# Tuning an antibody Fv against a DUF4279 protein

Target, a DUF4279 domain-containing protein from Pseudomonadota: MGVLEHSQATLRIFGDDLIPEDVSNLLGAKPTKSKKKGDKEVGKTSGKVRIAKTGSWHLHAEKREPEDLNAQIEEILSQLTNDLTIWEGLCQSYKVDMFCGLFMGNWNDGLSLSPEIMLALGQRRIVLSLDIYSRPDD

Starting Fv: VH: QVQLQESGPGLVKPSETLSLTCAVSGHSSFRGSYWGWIRQPPGRGLEWIGSISASGLTYTNPSLKSRATISVDTSKNQFSLKLNSVTAADTAVYYCARDKLLLLSWAYWGQGTLVTVSS VL: DIQLTQSPSFLSASVGDRVTIICRASQGILIALAWYQQKPGKAPKLLIYAAALLESGVPSRFSGSGSGTEFTLTISSLQPEDFATYYCQQYYKTPLTFGQGTKVEIK

Co-folded model of the target and the binder:
Amino acid sequence: MGVLEHSQATLRIFGDDLIPEDVSNLLGAKPTKSKKKGDKEVGKTSGKVRIAKTGSWHLHAEKREPEDLNAQIEEILSQLTNDLTIWEGLCQSYKVDMFCGLFMGNWNDGLSLSPEIMLALGQRRIVLSLDIYSRPDD
Amino acid sequence: QVQLQESGPGLVKPSETLSLTCAVSGHSSFRGSYWGWIRQPPGRGLEWIGSISASGLTYTNPSLKSRATISVDTSKNQFSLKLNSVTAADTAVYYCARDKLLLLSWAYWGQGTLVTVSS
Amino acid sequence: DIQLTQSPSFLSASVGDRVTIICRASQGILIALAWYQQKPGKAPKLLIYAAALLESGVPSRFSGSGSGTEFTLTISSLQPEDFATYYCQQYYKTPLTFGQGTKVEIK
Repeated sequence: MGVLEHSQATLRIFGDDLIPEDVSNLLGAKPTKSKKKGDKEVGKTSGKVRIAKTGSWHLHAEKREPEDLNAQIEEILSQLTNDLTIWEGLCQSYKVDMFCGLFMGNWNDGLSLSPEIMLALGQRRIVLSLDIYSRPDD
Repeated sequence: QVQLQESGPGLVKPSETLSLTCAVSGHSSFRGSYWGWIRQPPGRGLEWIGSISASGLTYTNPSLKSRATISVDTSKNQFSLKLNSVTAADTAVYYCARDKLLLLSWAYWGQGTLVTVSS
Repeated sequence: DIQLTQSPSFLSASVGDRVTIICRASQGILIALAWYQQKPGKAPKLLIYAAALLESGVPSRFSGSGSGTEFTLTISSLQPEDFATYYCQQYYKTPLTFGQGTKVEIK
């Protein structure tokens, strides 16, 4: 079983009523990016205006080549509150996941998550979401 | 293995500031962990003072929040406690500790240092 | 604040005895509970985390169970090195809190 070429990890929080600063205060960190429902964004290149359909709060880890998803989850969670009642409240109010981009370099690649990382995610009620990309043809 | 060592004055006068530093060795970085201060008055139970992450995210016990400041210096692999306006009730063994990989149980402890508050 | 109450506060036991210590939380804490052993003059040592998971290097005679508001630490066959004070600790909600301790002494 081969090793993934690289990995990406993002903690994501979504909700129509989400106020990014309130989430930042609860978690104790600034997001990489955030939006309120209804925010306007203008594409830098296209000039197209997009209207945010929901509120969001995102925190990205540094990309890892070769893959190190355990380290990326660790990097994200260690910046944030470890009070589990705050996490429980967030998950009751919003959709919360750890969104993981997995990029294959071979026909058959895999990864392992440590028991500690799985327990850290589980105790915080964070859904693990995997987005798997096949190897590029070139 | 991770090793923690408390340092600071063992005797502090009432109304002054208790100041302790925890030196961390045997670990590559502060990333991925929380670092804590716990104290124990002689012959009594354990009290959590507070914790800090490498990014400076700090939590303190509300009973001590106005007097306690926890800080981190990642370039020196150290974190510190300052407790202002001490009284005899602050006499205790002070421990620094590292959590178990984001699980908030204290897997690694320093040896502890006794701080006595006395005239 | 979440108060933890241990019972008993003291117990006397002989080598080979089965020892059971109870920790009760003032509100539900799911499985966010740790157990520590402390010998005189030493720092606490983590035994159990997540209510039931044994820390690396801890003998298998130690076990933990429970969830919610009631938790148990069991020593299946007490050894001479197990005479110590035992603390539970919750990490569900800040401030983090400890039980008052259970001193296990030689009979």

The site runs from a target helix (E74 to Q79) through a loop (L80 to D83) into another helix (L84 to E88). Alongside lie L27, G28 and the helical stretch from E116 to R124. Antibody residues are labelled VH or VL and numbered sequentially along each chain; unlabelled residues are the target's.

All structures and binding effects here come from computation, not experiment. Each variant is built on, and compared with, the working design, meaning the best so far.

## Around the target's L80 to T85 stretch

Engineered into the starting design, VH L101A, VL A50L and VL K93Y greatly loosen predicted binding. Originally, VH L101 rests against E116, VL A50 grazes L119 and Q123, and VL K93 lies on T85. The variant has no reliable docking arrangement, so the cause is unclear.

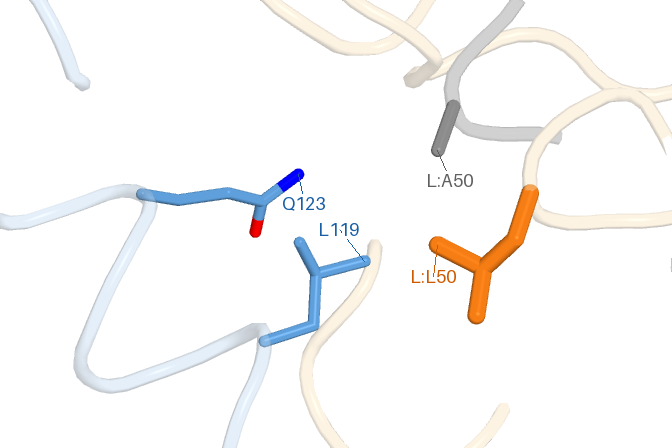
VL A50L near target L119 and Q123, with the old side chain gray, the new one orange and target residues blue. These views use one predicted model apiece and draw its polar contacts as dashes; the text follows the consensus of the predictions, so the two can differ.

One would expect the variant with VH Y34F and VL T94I to bind more tightly. In CDR-H1, phenylalanine keeps the ring against S78 and N82 but gives up the hydrogen bond to the L80 backbone. In CDR-L3, isoleucine trades a side-chain hydrogen bond with D83 for packing, while the backbone bond survives. Perhaps those hydroxyls barely repay the cost of shedding water. Both changes enter the working design.

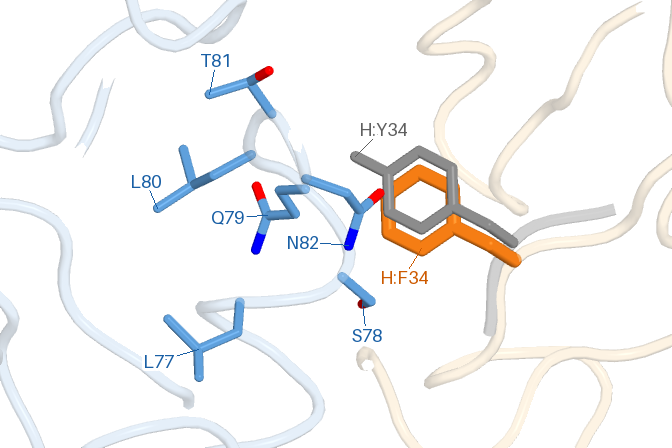
VH Y34F beside target S78, L80 and N82.

Introducing VH F34S, VH K100T and VL A32T produces a predicted loss in binding. Serine hydrogen-bonds to N82 but cannot replace the ring's packing, and threonine in CDR-H3 forfeits the lysine's salt bridge with E116. VL T32 gains contact with L84, apparently too little to compensate.

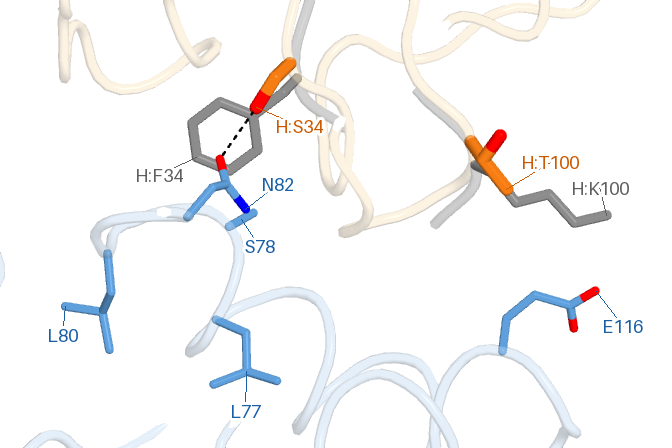
VH F34S and VH K100T with target S78, N82 and E116.

VH S33I with VH L57F is computed to be unfavorable for binding. Isoleucine loses the serine's faint contact with S78, while the CDR-H2 phenylalanine keeps G28 and L80 and adds T81. Hydrogen bonds to N82 appear elsewhere, but VH K100 and VH L103 lose packing against E116 and A120. The added bulk may shift how the Fv sits.

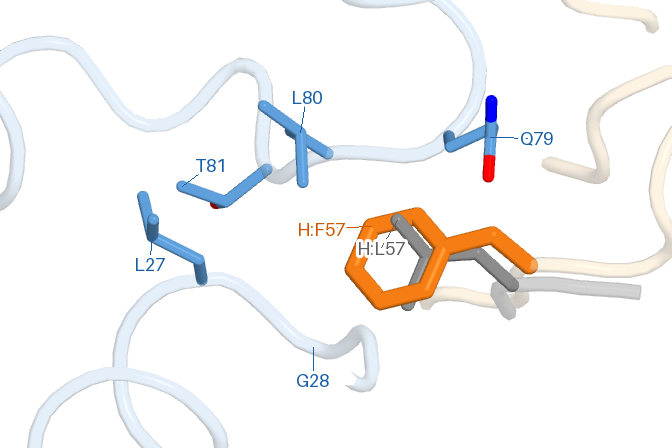
VH L57F beside target G28, L80 and T81.

## VH position 34 and the E116 to L119 side

Modelling VH F34Y, VH K100G and VH L101P suggests much poorer binding. The restored tyrosine hydrogen-bonds to S78, L80 and N82. However, glycine removes the E116 salt bridge, and proline scarcely reaches E74 and E116, where leucine packs. A flexible glycine beside a rigid proline could also reshape CDR-H3.

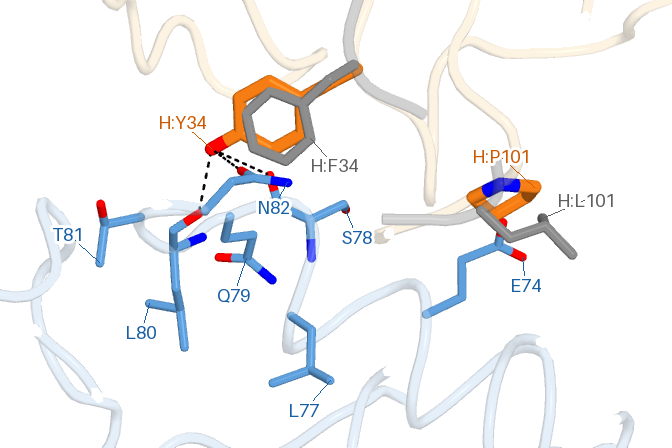
VH F34Y and VH L101P with target E74, S78, L80 and N82.

For VH S33V with VL Y49F, the predicted verdict is neutral. Valine brushes S78 as serine does, and the VL framework ring still lies against L119, suggesting that its hydroxyl is dispensable. The working design stays unchanged.

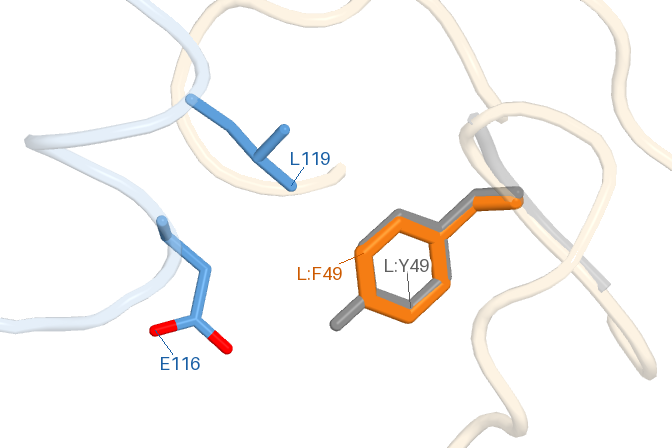
VL Y49F near target E116 and L119.

Added to the working design, VH F34V and VL K93N loosen modelled binding. Asparagine keeps the T85 contact and adds a hydrogen bond, but valine loses S78 and hardly reaches N82. Together with the serine variant, this hints that VH position 34 needs a large side chain.

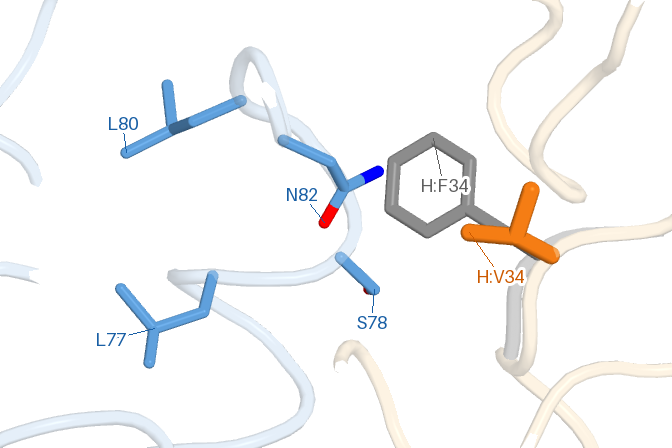
VH F34V beside target S78 and N82.

The variant with VL L53M and VL K93D is expected to bind far more weakly. Beforehand, VL L53 just skims L119 and VL K93 rests on T85; afterwards, no dependable complex emerges. Aspartate might be repelled by nearby D83, but there are no contacts to check that against.

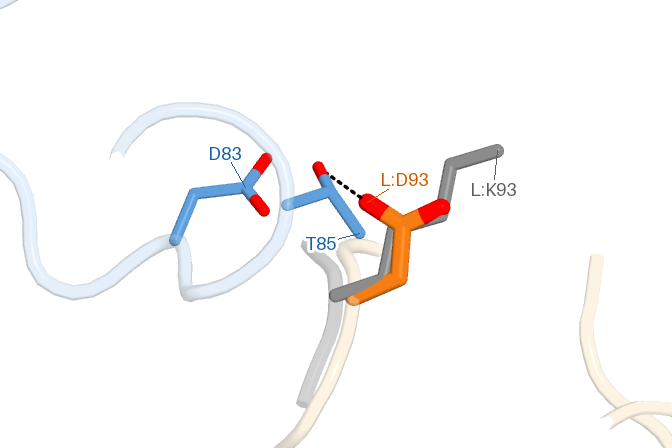
VL K93D near target D83 and T85.

## The VH loops along E74 to N82

Introducing VH F30S and VH D99E produces a computed gain in binding. Neither original residue touches the target consistently. Now serine hydrogen-bonds to E74, and glutamate, one carbon longer than aspartate, reaches N82. These bonds plausibly outweigh what slips away: the contacts of VH F34 and VH S53 with S78, and the packing of VH K100 on E116. Both changes carry forward.

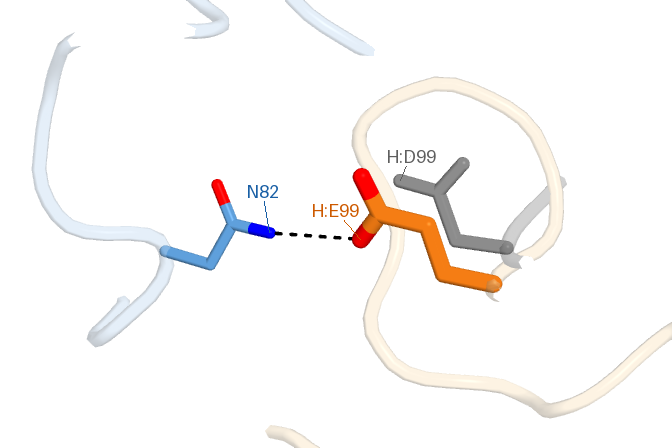
VH D99E beside target N82.

VH S33G, VH S53N and VH S55N together are favorable for predicted binding. In CDR-H2, VH N53 hydrogen-bonds to the S78 backbone, which serine by now only approaches. VH G33 lightly touches S78, VH N55 stays marginal at Q79, and VH L103 loses packing against L119. The asparagine's reach toward S78 is a likely explanation, though it is not tested alone. All three join the working design.

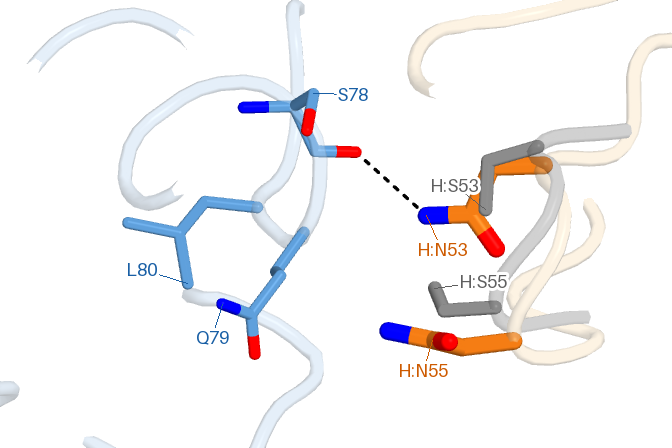
VH S53N and VH S55N along target S78, Q79 and L80.

Modelling VH L102N with VL L53V suggests poorer binding. The CDR-H3 leucine nestles against L77, S78 and A120. Asparagine keeps L77 and the backbone bond to R124, and bonds to the S78 backbone, but loses the other packing. VL V53 drops a faint L119 contact. VH L103 gains packing as VH L101 loses E116. This partly greasy patch probably suits leucine better than an amide.

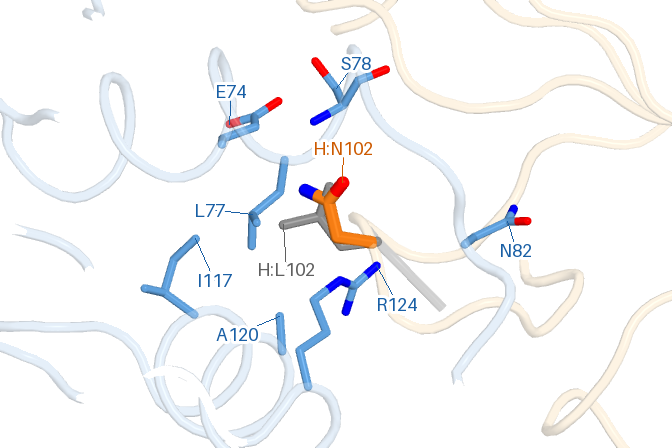
VH L102N among target L77, S78, A120 and R124.

For VH N53K with VL Y49D, the computed verdict is strongly unfavorable. Lysine keeps the S78 backbone bond and adds one to L80, but aspartate abandons L119 and may place a negative charge near E116. VH L57 also loses G28 and L80, and VL I94 loses its backbone bond to D83, suggesting a broader shift.

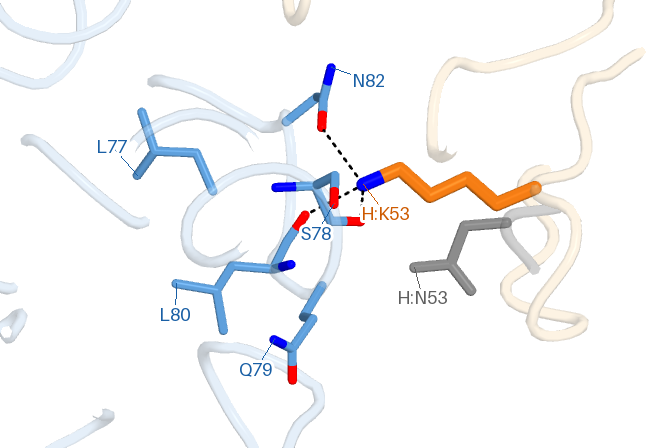
VH N53K beside target S78 and L80.

## The edges at E88 and G28

Engineered into the working design, VH L103G and VL Y92L loosen predicted binding. Glycine removes only light contacts with N82, L119 and Q123, though it may make CDR-H3 floppier. VL L92 retains the L84 backbone bond and packing against L84 and T85, but has no hydroxyl to offer E88. Either change could be responsible.

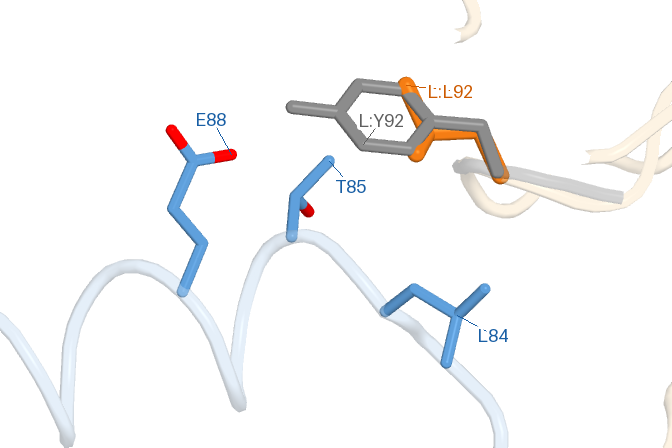
VL Y92L beside target L84, T85 and E88.

One would expect the variant with VH L57Y and VH L101F to bind much more weakly. Tyrosine bonds to the G28 backbone and reaches A29 but leaves L80. Phenylalanine keeps E74 and E116 and adds I117. These contacts don't explain so large a drop, although rigid rings may fit less well than leucines.

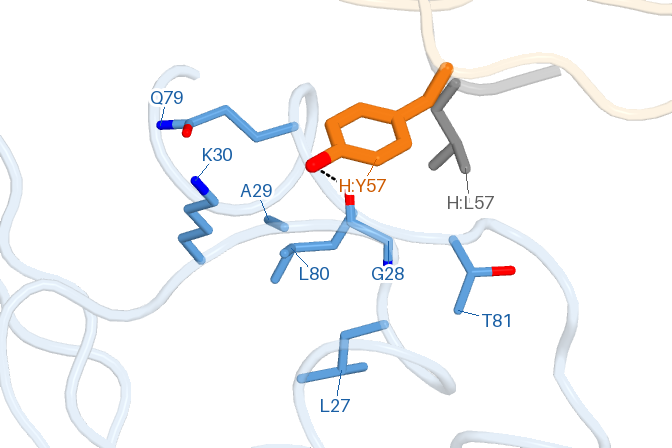
VH L57Y near target G28, A29 and L80.

## The interface as a whole

The best design carries VH F30S, S33G, Y34F, S53N, S55N and D99E, plus VL T94I. It is predicted to bind far better than the start, with a confidently modelled interface.

Final Fv: VH: QVQLQESGPGLVKPSETLSLTCAVSGHSSSRGGFWGWIRQPPGRGLEWIGSINANGLTYTNPSLKSRATISVDTSKNQFSLKLNSVTAADTAVYYCAREKLLLLSWAYWGQGTLVTVSS VL: DIQLTQSPSFLSASVGDRVTIICRASQGILIALAWYQQKPGKAPKLLIYAAALLESGVPSRFSGSGSGTEFTLTISSLQPEDFATYYCQQYYKIPLTFGQGTKVEIK

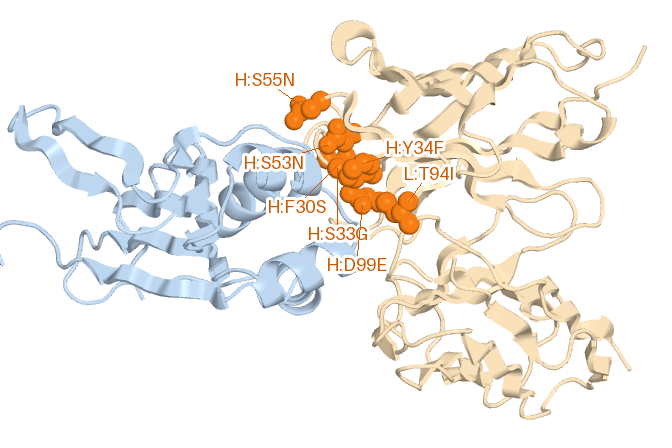
The final complex, with the target pale blue, the binder pale orange and changed side chains as orange spheres.

The predictions favor a mixed grip on the target's S78 to N82 stretch: phenylalanine at VH 34, leucines at VH 57 and 104, and hydrogen bonds from VH N53, VH Y59 and VH E99 to S78, T81 and N82, respectively. They also favor leucine at VH 101, against E74 and E116, and at VH 102, against L77, S78 and A120.

On the VL side, they favor a ring at VL 49 over L119, tyrosine at VL 92 to cover L84 and T85 while reaching E88, lysine at VL 93 on T85, and isoleucine at VL 94 against D83.

They argue against small residues at VH 34, aromatics at VH 57, aspartate at VL 49 or 93, and swapping CDR-H3 leucines for small, polar or aromatic residues. Since every variant combines changes, these preferences are inferences. Extra hydrogen bonds appear in both better and poorer variants, so judge each alongside the packing it displaces.